Client: The target is the SCP2 sterol-binding domain-containing protein from Caldalkalibacillus thermarum.

Target sequence: MSVYAVLESVVQRANQSPETLAGLNTVYQFNVSGQSYQVKVENKKAVLAEGCPYQPNCTVQLSDQTFHQLMNGQLNPVTAFMTGKLKIQGDMSQAMKLQNLLKSRL

Starting minibinder sequence: DELAALGFRSEAEAVRFLARVVADPEARRALEREMPLLWEMIRGFIEFVRRNAGRGVLRRNRPQLRRRLAFLVRNYLRFERRRAQ

Structure prediction before any mutation:
């Protein structure tokens, strides 16, 4: 399943439960193996975009393999950070909200 | 650079700052409650540095370690400021 398809599924699920997005107003940037995607959450709505059309609040950089390992629960995000497989820029409080949005609901 | 912007004169000073955070039971409780992933990253980073003190792995990986150090310090300071309100 491609990174785009995974993110699209996350966005579709988030929009089916807009109450889980209440109070979230941020742009997440995913740089995955040289490809860029954004999930923008505003007004209880999530939108997937390719590239970098918006100013991100939180950016994560990782490989395709690391992305799928994290999404499948096969890799601990602390381990990924400590080994350099996951790079995080921006506000860590936003990264924790991102983890909740993404965790194992695929 | 980024550590200097945060008020640190050296990597060693910033490491000592985070080491004090790891040793502080109140900081631990607050981080574990509100930012558990940040706590684990700070603790793991300090343990790694202590385990490898005086070894070439720190020197060989210095740019990557400096970036992680700056990220962790910045986010702990943000957390601390938020709690002070």
């Amino acid at each position: 399943m491609s990174v785009y398809a995974v993110l699209e599924s996350v966005v579709q699920r988030a929009n089916q439960s807009p109450e889980t997005l209440a109070g979230l107003n941020t742009v997440y940037q995913f740089n995955v193996s040289g490809q860029s995607y954004q999930v923008k959450v505003e007004n209880k709505k999530a939108v997937l975009a390719e590239g970098c059309p918006y100013q991100p609040n939180c950016t994560v950089q990782l490989s395709d393999q690391t992305f799928h390992q994290l999404m499948n629960g096969q890799l601990n995000p602390v381990t990924a950070f400590m080994t350099g497989k996951l790079k995080i820029q921006g506000d860590m409080s936003q990264a924790m909200k991102l983890q909740n949005l993404l965790k194992s609901r695929l | 650079d980024e550590l200097a912007a945060l008020g640190f004169r050296s990597e060693a000073e910033a490491v000592r700052f985070l080491a004090r955070v790891v040793a502080d039971p109140e900081a631990r409780r607050a981080l574990e409650r509100e930012m558990p992933l940040l706590w684990e990253m700070i603790r793991g980073f300090i343990e790694f540095v202590r385990r490898n003190a005086g070894r070439g792995v720190l020197r060989r990986n210095r740019p990557q370690l400096r970036r992680r150090l700056a990220f962790l310090v910045r986010n702990y300071l943000r957390f601390e400021r938020r709690r002070a309100q």

Consultant: Every structure and binding effect discussed here is computed, not measured.

Client: The first candidate has histidine in place of the binder's Arg78, which hydrogen-bonds to the backbone of target Gly90 and rests against Asp91. What happens?

Consultant: The swap is predicted to destabilize the complex. No reliable pose emerges, but histidine may be too short to make that bond. The starting sequence remains the working design.

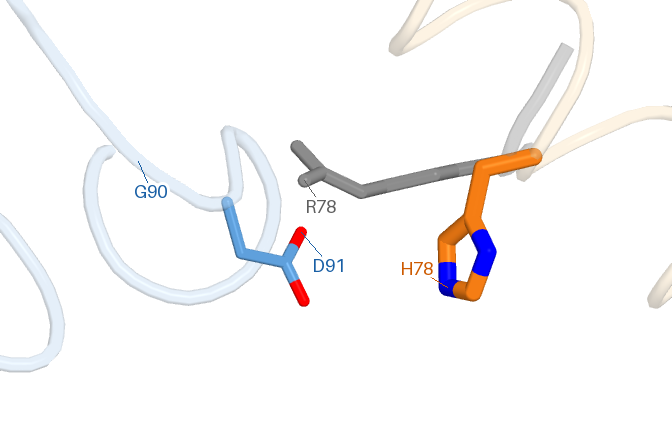
Histidine (orange) in place of Arg78 (gray), with target Gly90 and Asp91 (blue). These views use one predicted model apiece and draw its polar contacts as dashes; the text counts only contacts that most of the models share.

Client: What about alanine in place of Leu38, which touches target Met92?

Consultant: That is predicted to destabilize the complex, so leucine stays. The binder's placement is uncertain, though a lone methyl group probably covers too little of the greasy methionine side chain.

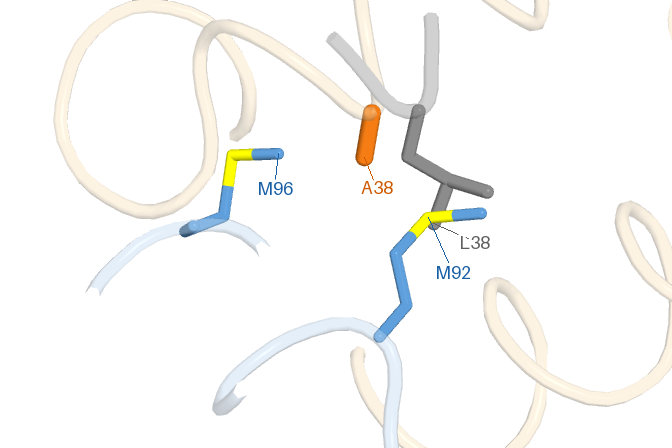
Alanine in place of Leu38, with target Met92 and Met96.

Client: And asparagine in place of Met35, a binder loop residue lying against target Met92 and Ser93?

Consultant: This swap is predicted to stabilize the complex, and it enters the working design. Asn35 sits against target Met96. A short polar side chain may suit this loop, just ahead of a helix, better than flexible methionine.

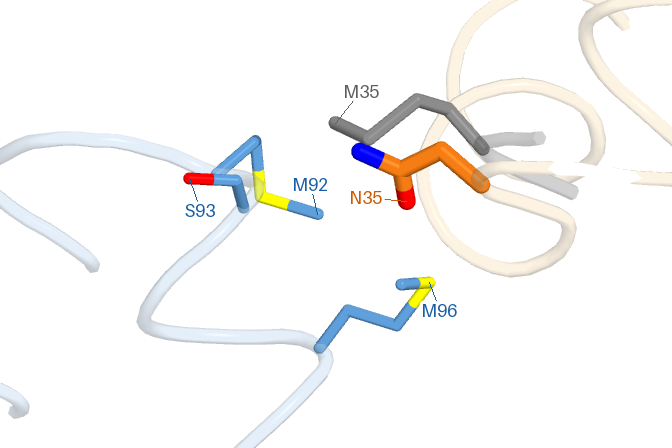
Asparagine in place of Met35, with target Met92, Ser93 and Met96.

Client: The binder's fifth helix meets target Phe81 through Leu72. How does arginine in place of Leu72 fare?

Consultant: It is predicted to destabilize the complex greatly and is dropped. There is no dependable pose to inspect, but burying a charge in a hydrophobic contact is likely to be costly.

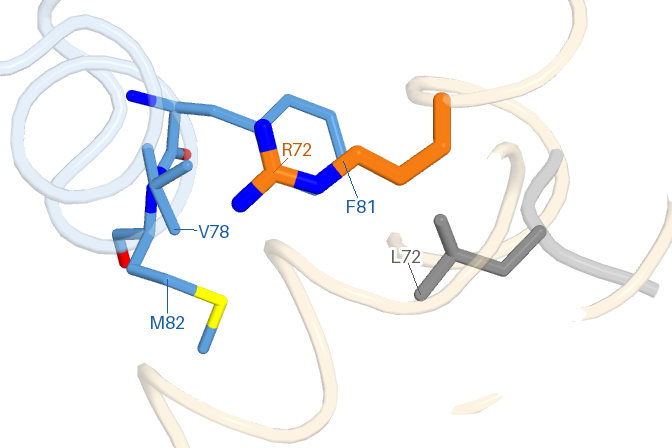
Arginine in place of Leu72, overlaid on the earlier pose, with target Val78, Phe81 and Met82.

Client: On the same helix, Arg68 touches target Phe81 and hydrogen-bonds to the backbone of Met82. What does glutamine in place of Arg68 do?

Consultant: Glutamine is predicted to stabilize the complex and is carried forward. It lies against target Phe81 and bonds to that residue's backbone, so a shorter, neutral donor may fit better here. The gain comes even though binder Arg67 now sits near target Lys87, another positive charge.

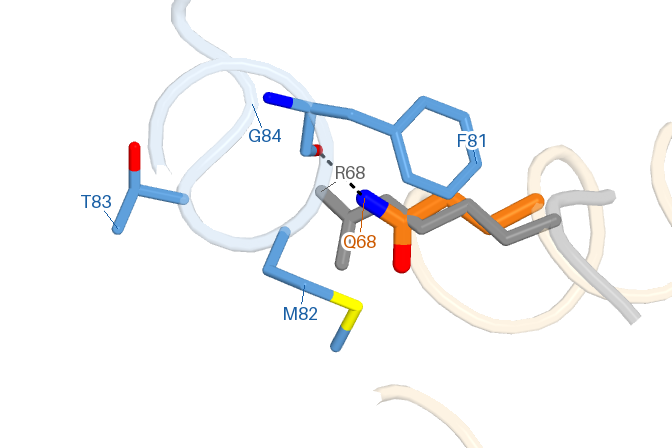
Glutamine in place of Arg68, with target Phe81, Met82, Thr83 and Gly84.

Client: Suppose a candidate has isoleucine in place of Leu38, at that contact with target Met92.

Consultant: The prediction is that it destabilizes the complex, so Leu38 remains. Isoleucine still reaches Met92, but binder Glu40 parts from target Val78. Branching next to the backbone may shift how this helix, the binder's fourth, settles.

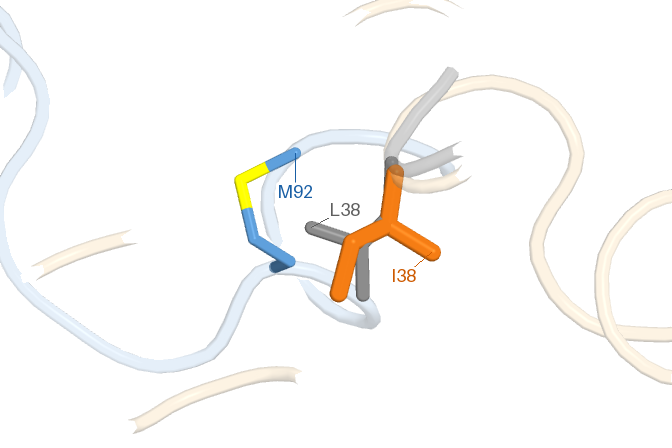
Isoleucine in place of Leu38, with target Met92.

Client: Its neighbour Leu37 now rests on target Met92 and Met96. What about isoleucine in place of Leu37?

Consultant: That too is predicted to destabilize the complex and is set aside. Ile37 touches target Met92, Ala95 and Gln99 but leaves Met96, while binder Leu38 loses Met92. The new contacts apparently fail to repay the poorer fit around the methionines.

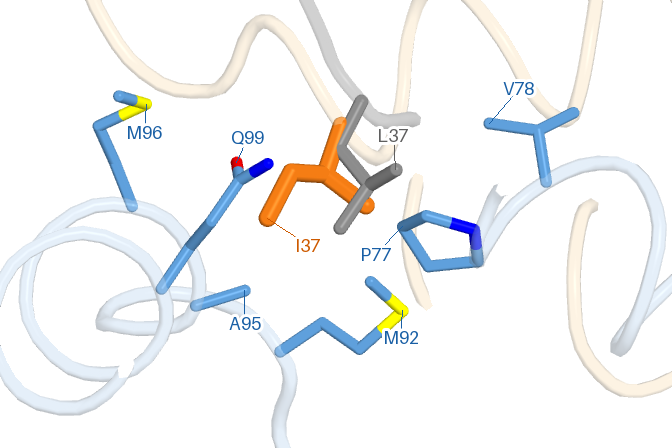
Isoleucine in place of Leu37, with target residues including Met92, Ala95, Met96 and Gln99.

Client: How about tyrosine in place of Arg78, the partner of target Gly90 and Asp91?

Consultant: Tyrosine is predicted to destabilize the complex sharply, so arginine stays. The ring only grazes Asp91, and the Gly90 bond is gone. Two other hydrogen bonds in the working design also vanish, from binder Asn35 to the backbone of target Met92 and from binder Arg82 to target Ser93. The rigid ring may unsettle this whole region.

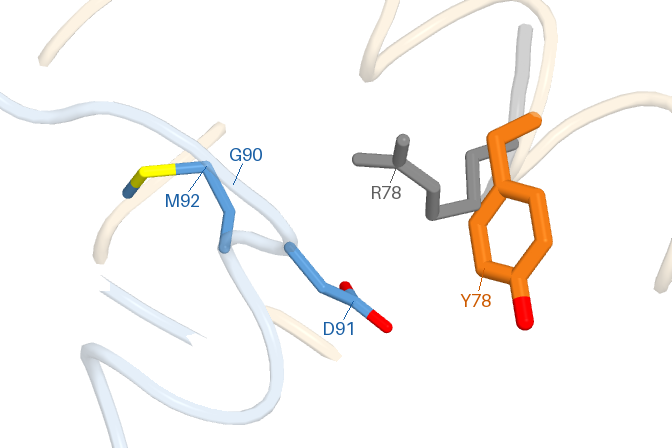
Tyrosine in place of Arg78, with target Gly90, Asp91 and Met92.

Client: And asparagine in place of Arg78, facing the same target pair?

Consultant: It is predicted to destabilize the complex and is not kept. Asn78 makes no lasting contact with the target. Taken with histidine and tyrosine, this suggests that polarity is insufficient without arginine's reach, and perhaps its charge beside the acidic Asp91.

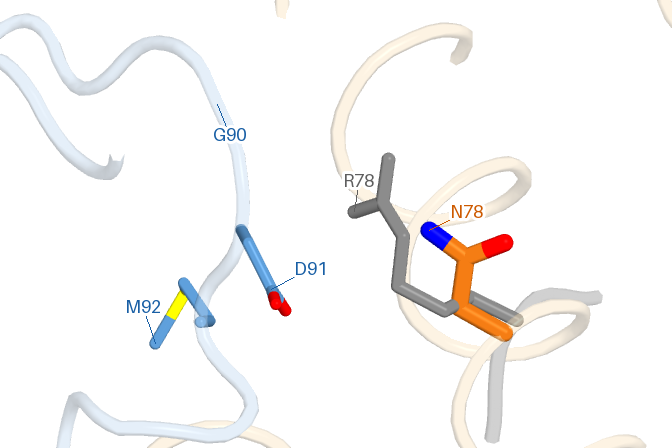
Asparagine in place of Arg78, with target Gly90, Asp91 and Met92.

Client: What comes of valine in place of Leu37, where leucine spans target Met92 and Met96?

Consultant: This candidate is predicted to destabilize the complex greatly, leaving the working design unchanged. Valine retains only Met92, and separating binder Arg67 from target Lys87 does not rescue it. Both valine and isoleucine miss Met96, so leucine's length and more distant branch point seem important.

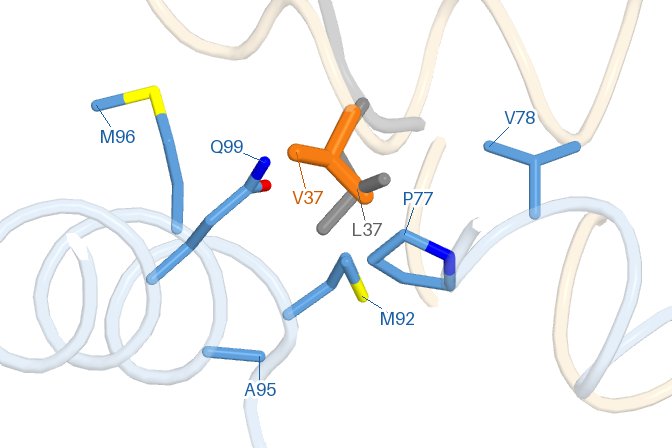
Valine in place of Leu37, with target residues including Pro77, Val78, Met92 and Met96.

Client: Binder Asn35 currently bonds to the backbone of target Met92 and touches Met96. What if methionine returns in place of Asn35?

Consultant: Going back is predicted to destabilize the complex, so asparagine is retained. Methionine contacts target Met92, Ser93 and Met96, but the hydrogen bond disappears. That bond appears to be worth more than the broader contact.

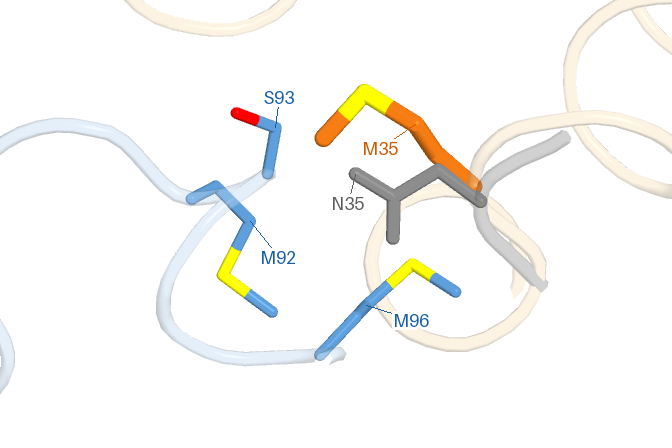
Methionine in place of Asn35, with target Met92, Ser93 and Met96.

Client: Next is phenylalanine in place of Gln68, which leans on target Phe81 and bonds to its backbone.

Consultant: The swap is predicted to destabilize the complex, and Gln68 stays. The ring meets target Val78, Phe81 and Met82, but the binder docks differently. Losing the hydrogen bond may contribute, although the altered pose makes a single cause hard to assign.

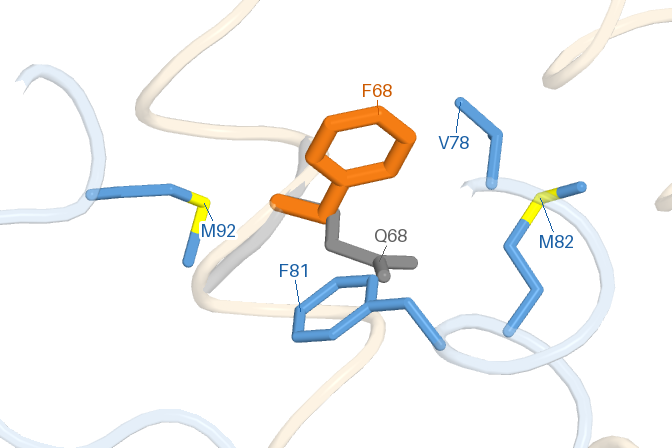
Phenylalanine in place of Gln68, with the old binder overlaid on the new pose and target Val78, Phe81, Met82 and Met92.

Client: Binder Gln64, on the fifth helix, only brushes target Met82, Thr83 and Gly84. What does glutamate in place of Gln64 do?

Consultant: Glutamate is predicted to destabilize the complex and is discarded. It skims target Gly84 and Lys87 without forming a salt bridge. Binder Leu37 also loses target Met96, and binder Glu40 loses target Val78. The acid seems to gain too little to offset those losses.

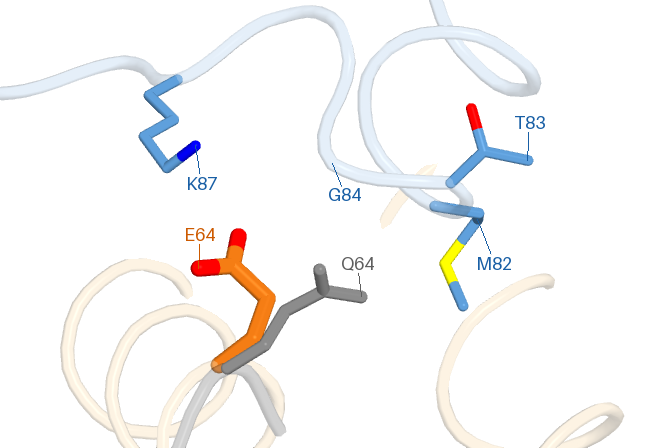
Glutamate in place of Gln64, with target Met82, Thr83, Gly84 and Lys87.

Client: Consider leucine in place of Phe71, whose ring nestles among target Phe81, Ile88, Gln89 and Met92.

Consultant: That is predicted to destabilize the complex severely, so the ring stays. Leucine loses Gln89 while holding the others. Binder Asn35 and Arg78 lose their bonds to the target backbone, and binder Glu40 leaves target Val78. The larger ring probably seats the binder so that those contacts can form.

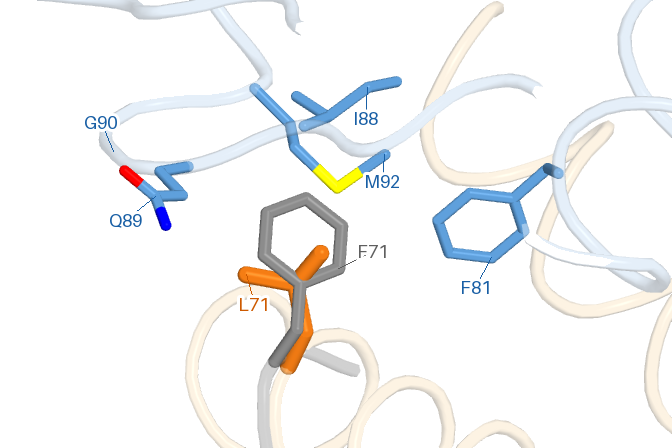
Leucine in place of Phe71, with target Phe81, Ile88, Gln89, Gly90 and Met92.

Client: And phenylalanine in place of Leu72, against target Phe81?

Consultant: It is predicted to destabilize the complex greatly, and Leu72 remains. No trustworthy pose results, so crowding is only a guess. Arginine and phenylalanine are both larger than leucine, which would fit a shortage of room.

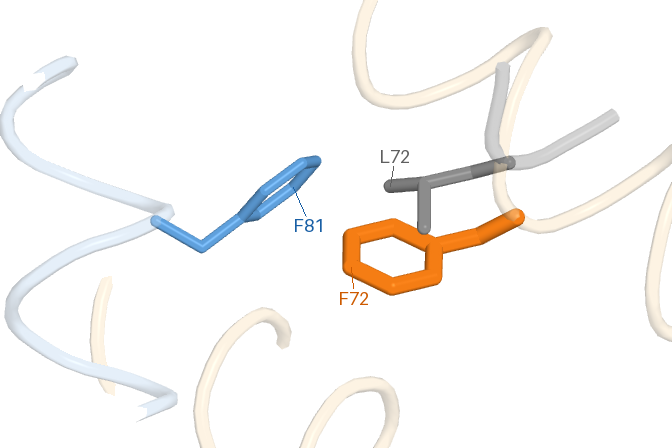
Phenylalanine in place of Leu72, with target Phe81.

Client: What about arginine in place of Gln64, given glutamine's faint contact with target Met82, Thr83 and Gly84?

Consultant: Arginine is predicted to stabilize the complex and joins the working design. It hydrogen-bonds to the backbone of target Met82 and lies along Thr83. Its length probably closes the gap, outweighing the lost contact between binder Glu40 and target Val78.

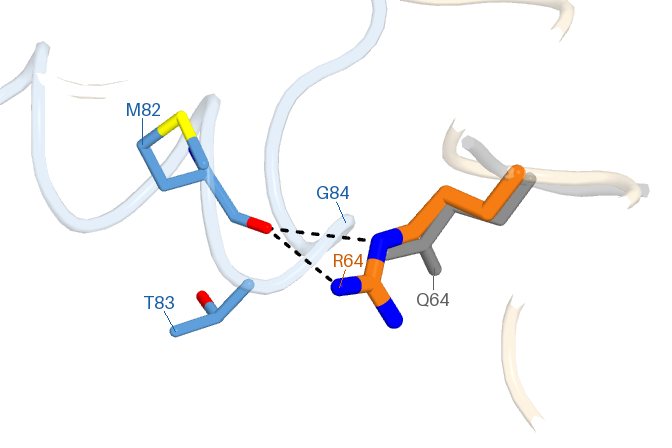
Arginine in place of Gln64, with target Met82, Thr83 and Gly84.

Client: With arginine now engaging target Met82 and Thr83, how does aspartate in place of Arg64 compare?

Consultant: Aspartate is predicted to destabilize the complex by a wide margin and is not adopted. It has no persistent target contact, probably because it is short and cannot donate a hydrogen bond to a backbone carbonyl.

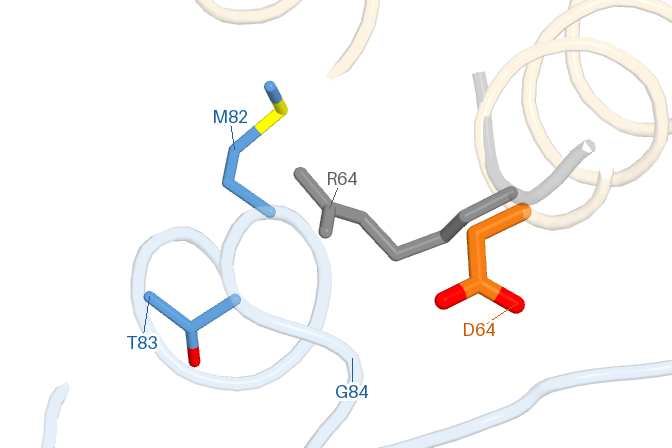
Aspartate in place of Arg64, with target Met82, Thr83 and Gly84.

Client: And valine in place of Arg64, opposite those same target residues?

Consultant: This swap is predicted to destabilize the complex greatly, so Arg64 stays. Valine finds no regular partner, presumably lacking both reach and a donor group. Binder Asn35 also loses its bond to target Met92 and its contact with Met96, an effect the local contacts don't explain.

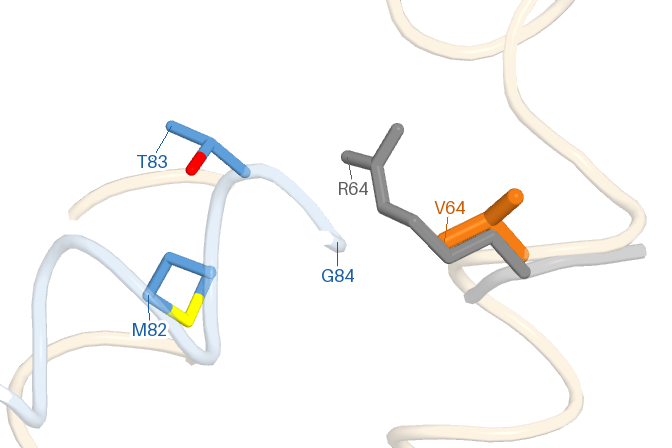
Valine in place of Arg64, with target Met82, Thr83 and Gly84.

Client: Which design comes out best overall?

Consultant: The one with asparagine in place of Met35, arginine in place of Gln64 and glutamine in place of Arg68. Together these swaps are predicted to stabilize the complex greatly relative to the start, and the interface is modelled with confidence.

Its sequence is: DELAALGFRSEAEAVRFLARVVADPEARRALERENPLLWEMIRGFIEFVRRNAGRGVLRRNRPRLRRQLAFLVRNYLRFERRRAQ

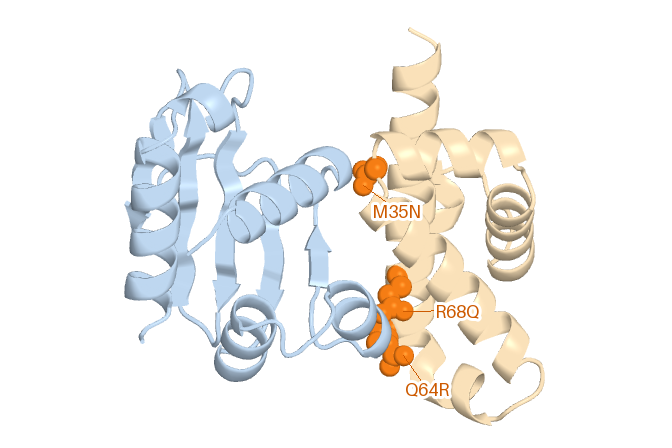
The whole final complex, with the target pale blue, the binder pale orange and the changed side chains Asn35, Arg64 and Gln68 as orange spheres.

Client: So what does this target want from a binder?

Consultant: The predictions favor a closely fitted hydrophobic centre over the target's Phe81, Met92 and Met96. On the binder, that means an aromatic ring at 71 and leucines at 37, 38 and 72. Binder Pro36, Met41, Phe45 and Phe48 extend this surface, though no swap tests them.

Around it, they favor side chains that donate hydrogen bonds to the target backbone, each long enough for its gap. Binder Asn35 reaches target Met92, Gln68 reaches target Phe81 and Met82, and the long Arg64 and Arg78 reach target Met82 and Gly90 respectively. Binder Asn75 bonds to the backbone of target Gly90 and Met92, and binder Arg82 forms a salt bridge with target Asp91, but both are untested.

The predictions argue against smaller or beta-branched residues at binder positions 37 and 38, leucine at 71 and larger residues at 72. They also disfavor acidic or short side chains at 64, replacing arginine at 78, and trading the hydrogen bonds at 35 and 68 for extra hydrophobic contact.